# Designing a minibinder for an Enterococcus FeS cluster biogenesis protein

The target is an FeS cluster biogenesis domain-containing protein from Enterococcus, possibly a single domain of it.

Target sequence: MLTLEISPEVAKKITDFKGPNERILLDHEDGQGPFVDHAISCQLNPNFSLLFVDQTYTDAELSDYKLKVETNIGPIFLKESATRLLDQDNRLVIEPTYKRVQLKSDGGILAQDIAFVKKSKDTIRG

Starting binder, 70 residues: SVRNYIYIIYRRFRRRNPKVSDKFQRLVKLKFKVENGKPILEVEYKGKVYKFKRLLKFIDKIYEIYEELQ

Predicted starting complex, target first:
């Protein structure tokens, strides 16, 4: 099973951003699920991002995020196809120059700038 | 980058079955190209060239061929 380690600096950013009763997803674009963006212009980029999804989304609507990864800050859910993209041991870290959140492994940088995005049916989508 | 994903996949293939991994590397050619200003990933296998605009579709083909070579 793949692992995901959250650096202390990223853990702080997550806890500062996360609201109550939100599920955390490490999302990527594979054409499945409720958050598909069909107008993606990043041709070969899987577009990894952290989604903070509130209770306005049901478990059925989030059914594609079946891969539960226990982390040092709690569970994070991924789509099964992420197992074909990610390394065995992965980590979220802060890039020192621009302070961007990066997804990395011993195989290199997998995503250079992880966006944090709120998902709610009750708010302005953003 | 695409190279990092490919490195991880090759390492995984070698761990699963080194003989099939070696066969894959001999029989399959992977190329990164730019066509009309857009990046294209290619898989060449058994005299055919498969072109992909999305990384996951390219990776799916790579896995398909690896399983065929088992």

The target site combines hydrophobic residues (Leu44, Pro46, Leu85, Leu110), charged residues (Asp30, Arg84, Asp87) and a loop containing Gly107 and Gly108. The binder meets it mainly through helices 1 and 3 and its first two strands. All structures and outcomes here come from computation, not experiment. Every mutation is in the binder, and each is made on the running best, initially the starting design.

## 1. Tyr5Leu

With Tyr5Leu, predicted binding comes out far weaker than for the running best. Tyr5, in helix 1, lies against the target's Pro46, Leu85 and Leu110 and hydrogen-bonds to the Leu110 backbone. Leucine keeps only the Leu85 contact, suggesting that hydrophobicity cannot replace tyrosine's reach and hydroxyl group.

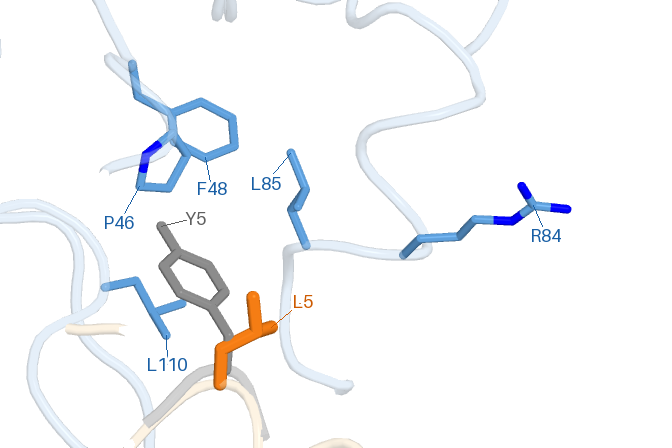
Tyr5Leu near target Pro46, Leu85 and Leu110, with the old side chain gray, the new one orange and target residues blue. Each close-up shows one of several predicted models, with close polar atoms joined by dashes; some don't hold up in repeat predictions, and the text doesn't count them.

## 2. Pro39Ser

If the binder carries Pro39Ser, it is predicted to bind about as strongly. Proline and serine both touch the target's Leu44 from strand 2, so this contact apparently does not need the proline ring. Pro39 stays.

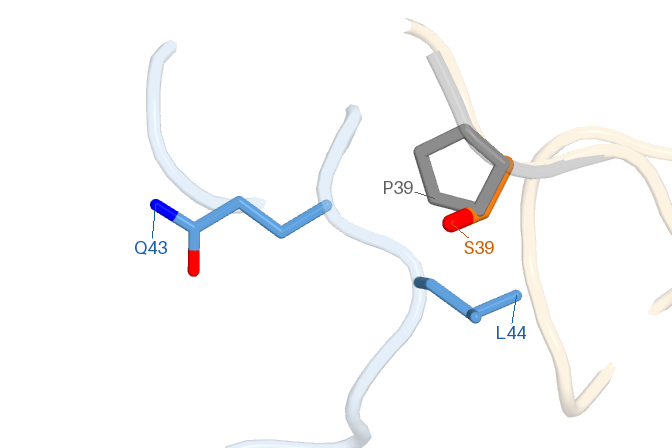
Pro39Ser beside target Gln43 and Leu44.

## 3. Ile8Thr

For the Ile8Thr mutant, we'd expect weaker binding than the running best's. Ile8, in helix 1, nestles against the target's Asp87, Gly107 and Leu110. Threonine, smaller and more polar, reaches only Asp87 and probably leaves the space underfilled. Elsewhere, binder Arg12 gains a hydrogen bond to the target's Thr83 backbone, while binder Ser1 loses its backbone bond to Ile109.

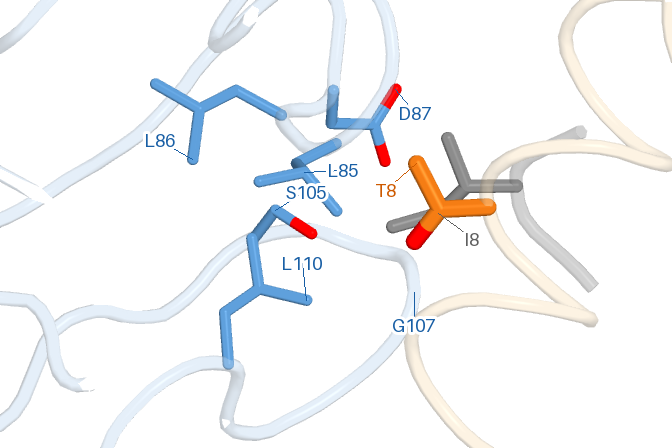
Ile8Thr among target Asp87, Gly107 and Leu110.

## 4. Ile59Val

Modelling Ile59Val suggests better binding to the target. Ile59, in helix 3, only grazes the target's Arg84 and Leu85, whereas valine settles against Arg84. The shorter side chain may let the helix sit more snugly. This mutant becomes the running best.

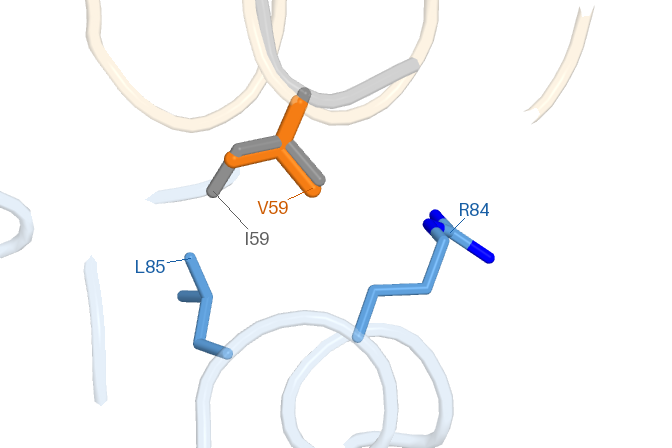
Ile59Val beside target Arg84 and Leu85.

## 5. Asn4Arg

Asn4Arg is predicted to impair binding. Asn4, in helix 1, rests on the target's Gly108 and hydrogen-bonds to the Ile109 backbone. Arginine touches Gly107 and Gly108 and bonds to the Gly107 backbone instead. Binder Ser1 and Leu55 lose backbone bonds to the target, and Ile8 leaves Gly107, so the longer side chain may unsettle the wider fit.

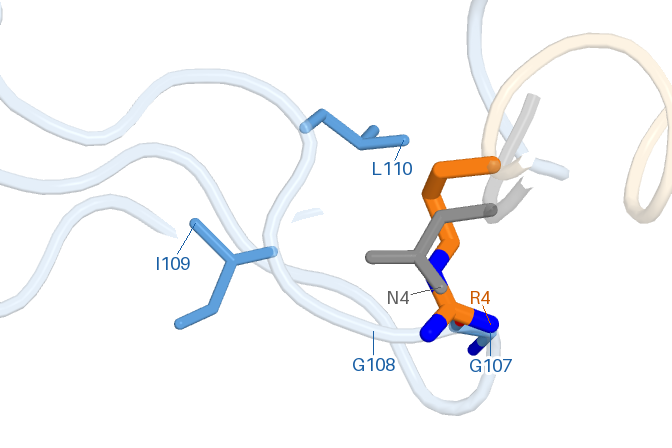
Asn4Arg against the target loop from Gly107 to Leu110.

## 6. Leu56Arg

With Leu56Arg, computed binding comes out far weaker. Leu56, in helix 3, fits against the target's Asp30, Ser81 and Leu85. Although arginine could in principle pair with Asp30, it makes no lasting contact, and the binder adopts a different pose. A compact nonpolar side chain seems to suit this spot.

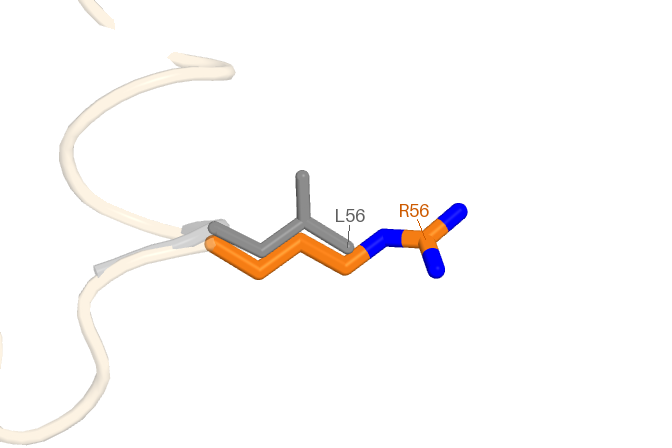
Leu56Arg, with the old binder laid onto the new pose and no target residue close enough to draw.

## 7. Arg12His

If the binder carries Arg12His, it is expected to bind less strongly. From helix 1, both residues hydrogen-bond to the target's Leu86 backbone, and histidine also touches Asp87. However, binder Ser1, Val2 and Ile8 lose contacts, while Phe32 gains one with target Leu44. The short, mostly neutral ring may shift the helix unfavorably.

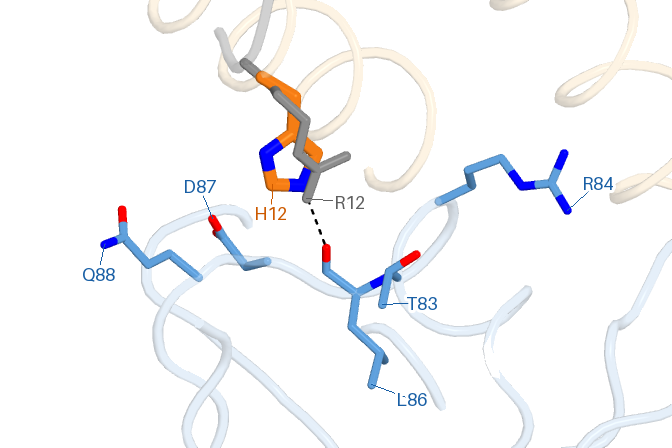
Arg12His near target Thr83, Leu86 and Asp87.

## 8. Ile8Phe

For the Ile8Phe mutant, we'd expect far weaker binding than the running best's. Isoleucine fits against the target's Asp87, Gly107 and Leu110, but phenylalanine yields no reliable pose, so its contacts are unknown. Taken with the threonine result, this suggests a space sized for a medium hydrophobic side chain.

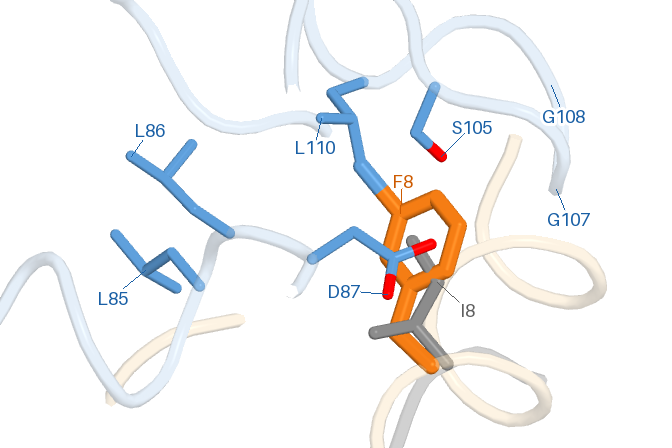
Ile8Phe near target Asp87, Gly107 and Leu110.

## 9. Leu55Glu

Modelling Leu55Glu suggests much poorer binding. Leu55, in helix 3, covers the target's Pro46 and Leu85 and makes a backbone-to-backbone hydrogen bond with Leu44. Glutamate holds no stable contact, and the pose changes, plausibly because burying a charge against this nonpolar patch is costly.

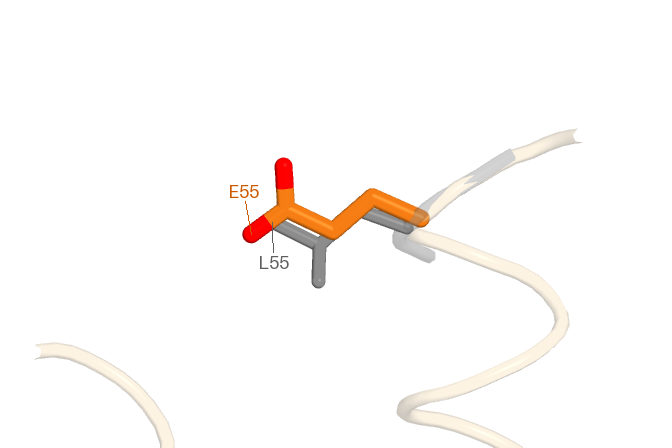
Leu55Glu, with the old binder superimposed on the new pose and no target residue within drawing range.

## 10. Leu56Glu

Leu56Glu is predicted to impair binding severely. Leucine's contacts with the target's Asp30, Ser81 and Leu85 vanish, and the binder docks differently. Asp30 might repel glutamate, but arginine also fares badly here, so the likelier shared cause is the loss of nonpolar packing.

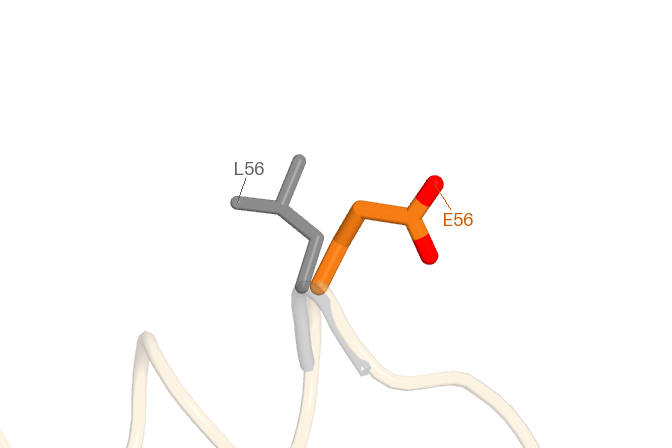
Leu56Glu, with the old binder overlaid on the new pose and no target residue near enough to show.

## 11. Arg12Lys

With Arg12Lys, predicted binding comes out stronger than for the running best. Lysine keeps arginine's hydrogen bond to the target's Leu86 backbone and adds one to Thr83. Its flexible chain and compact charged tip may suit these backbone carbonyls better than arginine or histidine does. The gain comes despite binder Tyr5 leaving target Pro46 and Phe48, and binder Arg54 no longer packing against Ser41. The running best now carries Ile59Val and Arg12Lys.

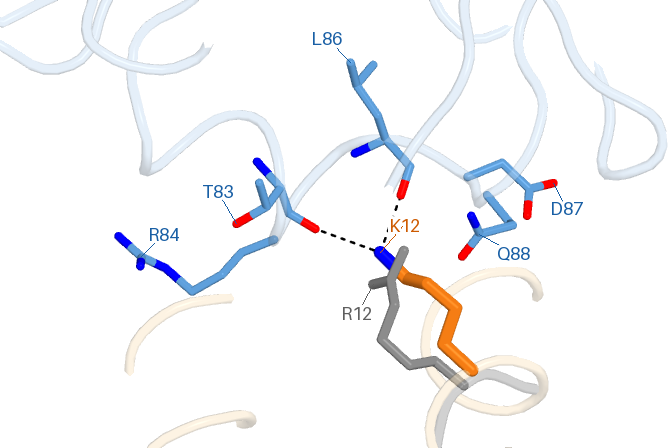
Arg12Lys near target Thr83, Leu86 and Asp87.

## 12. Arg16Leu

If the binder carries Arg16Leu, it is predicted to bind less strongly. Neither residue at this helix 1 position touches the target consistently, so the contacts do not explain the decline.

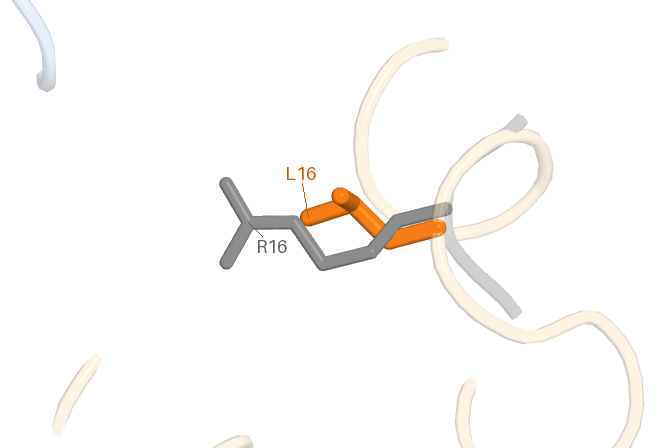
Arg16Leu, with no target residue close enough to draw.

## 13. Val49Ile

For the Val49Ile mutant, we'd expect binding on par with the running best's. This is a conservative change in strand 3, where neither side chain engages the target. Val49 stays.

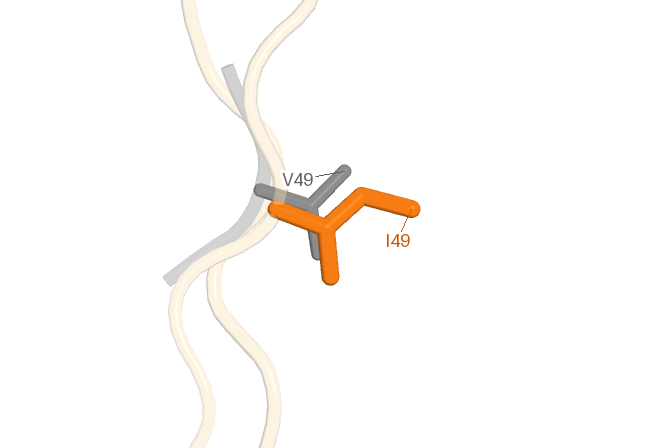
Val49Ile, with no target residue within drawing range.

## 14. Pro39Ile

Modelling Pro39Ile suggests essentially unchanged binding. Isoleucine touches the target's Leu44, just as proline and serine do, and its added hydrophobic bulk brings no evident benefit. Pro39 again stays.

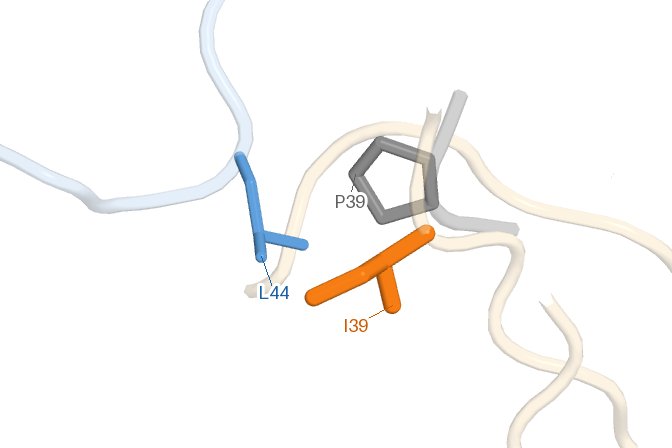
Pro39Ile beside target Leu44.

## 15. Arg11Gln

Arg11Gln is predicted to impair binding. Arg11, in helix 1, forms a salt bridge with the target's Asp87, whereas neutral glutamine finds no lasting partner. Binder Arg15 takes up a bridge to Asp87 and Tyr5 regains target Pro46, but these apparently do not compensate.

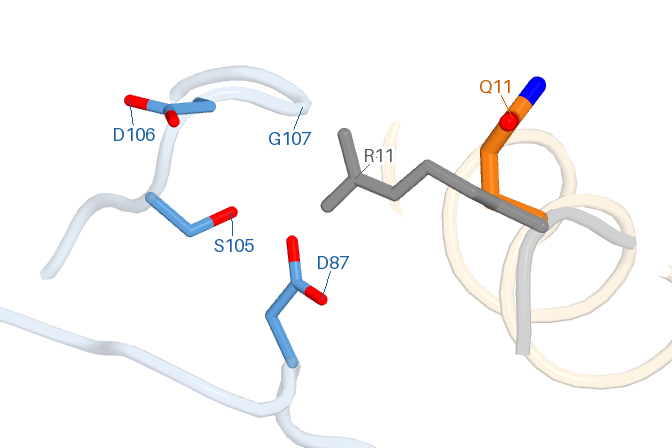
Arg11Gln near target Asp87 and Ser105 to Gly107.

## 16. Tyr5Asn

With Tyr5Asn, computed binding comes out far weaker. In the running best, tyrosine lies against the target's Leu85 and Leu110 and hydrogen-bonds to the Leu110 backbone. Asparagine only brushes these leucines. It can form hydrogen bonds, but is probably too short and polar for this position.

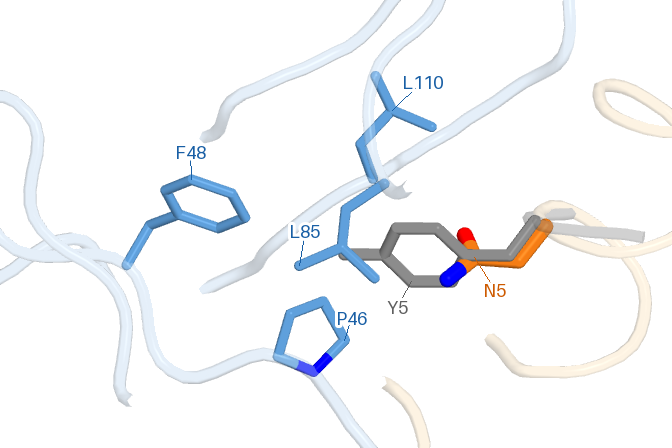
Tyr5Asn near target Pro46, Phe48, Leu85 and Leu110.

## 17. Tyr5Ala

If the binder carries Tyr5Ala, it is expected to bind far less strongly. Alanine keeps none of tyrosine's contacts with the target's Leu85 and Leu110. Binder Asn4, Ile8 and Arg54 also lose contacts, although Phe32 gains one with target Leu44. Tyrosine thus seems to anchor the surrounding interface, though these mutants do not separate the role of its ring from that of its hydroxyl.

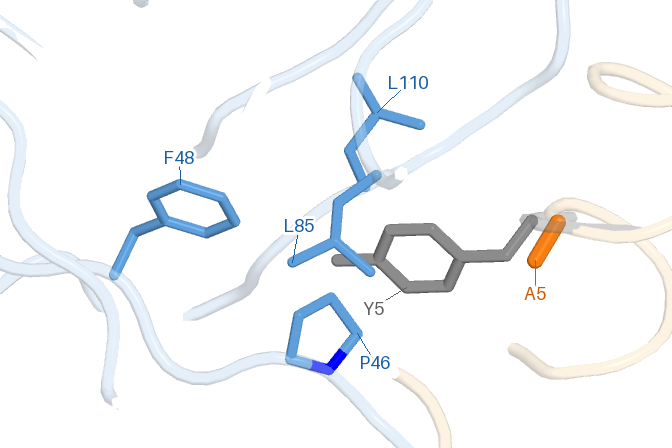
Tyr5Ala near target Pro46, Phe48, Leu85 and Leu110.

## The final design

The best design overall combines Ile59Val and Arg12Lys. It has a confidently modelled interface and is predicted to bind more strongly than the starting binder.

Final sequence: SVRNYIYIIYRKFRRRNPKVSDKFQRLVKLKFKVENGKPILEVEYKGKVYKFKRLLKFVDKIYEIYEELQ

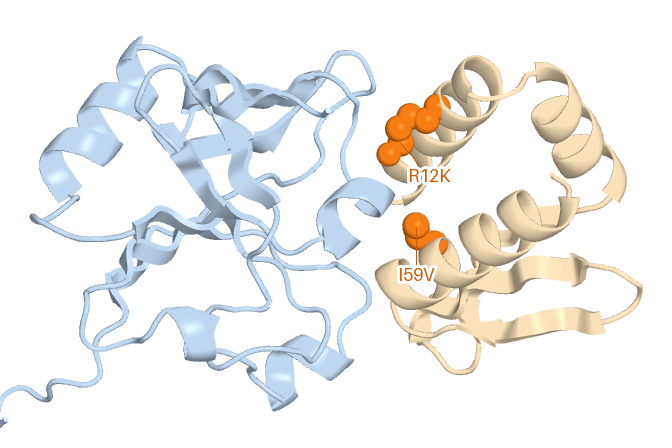
The final complex, with the target pale blue, the binder pale orange and the Lys12 and Val59 side chains as orange spheres.

## What this target wants from a binder

The predictions favor close hydrophobic packing around the target's Leu85 and Leu110, supplied by the binder's Tyr5, Ile8, Leu55 and Leu56. Position 5 prefers tyrosine, which also reaches the Leu110 backbone, and position 8 prefers a medium aliphatic side chain. At position 59, valine suits the target's Arg84 better than isoleucine does.

Around this core, they favor binder Asn4 for the target's Ile109 backbone, Arg11 for Asp87, and Lys12 for the Thr83 and Leu86 backbones. Binder Asp60 and Tyr63 also contact target Arg84, but their importance is untested. Positions 39 and 49 tolerate the substitutions tried.

The predictions argue most strongly against smaller residues at position 5, an aromatic ring at 8, and charged residues at 55 or 56. They also disfavor threonine at 8, arginine at 4, histidine at 12, glutamine at 11 and, for reasons the contacts leave open, leucine at 16.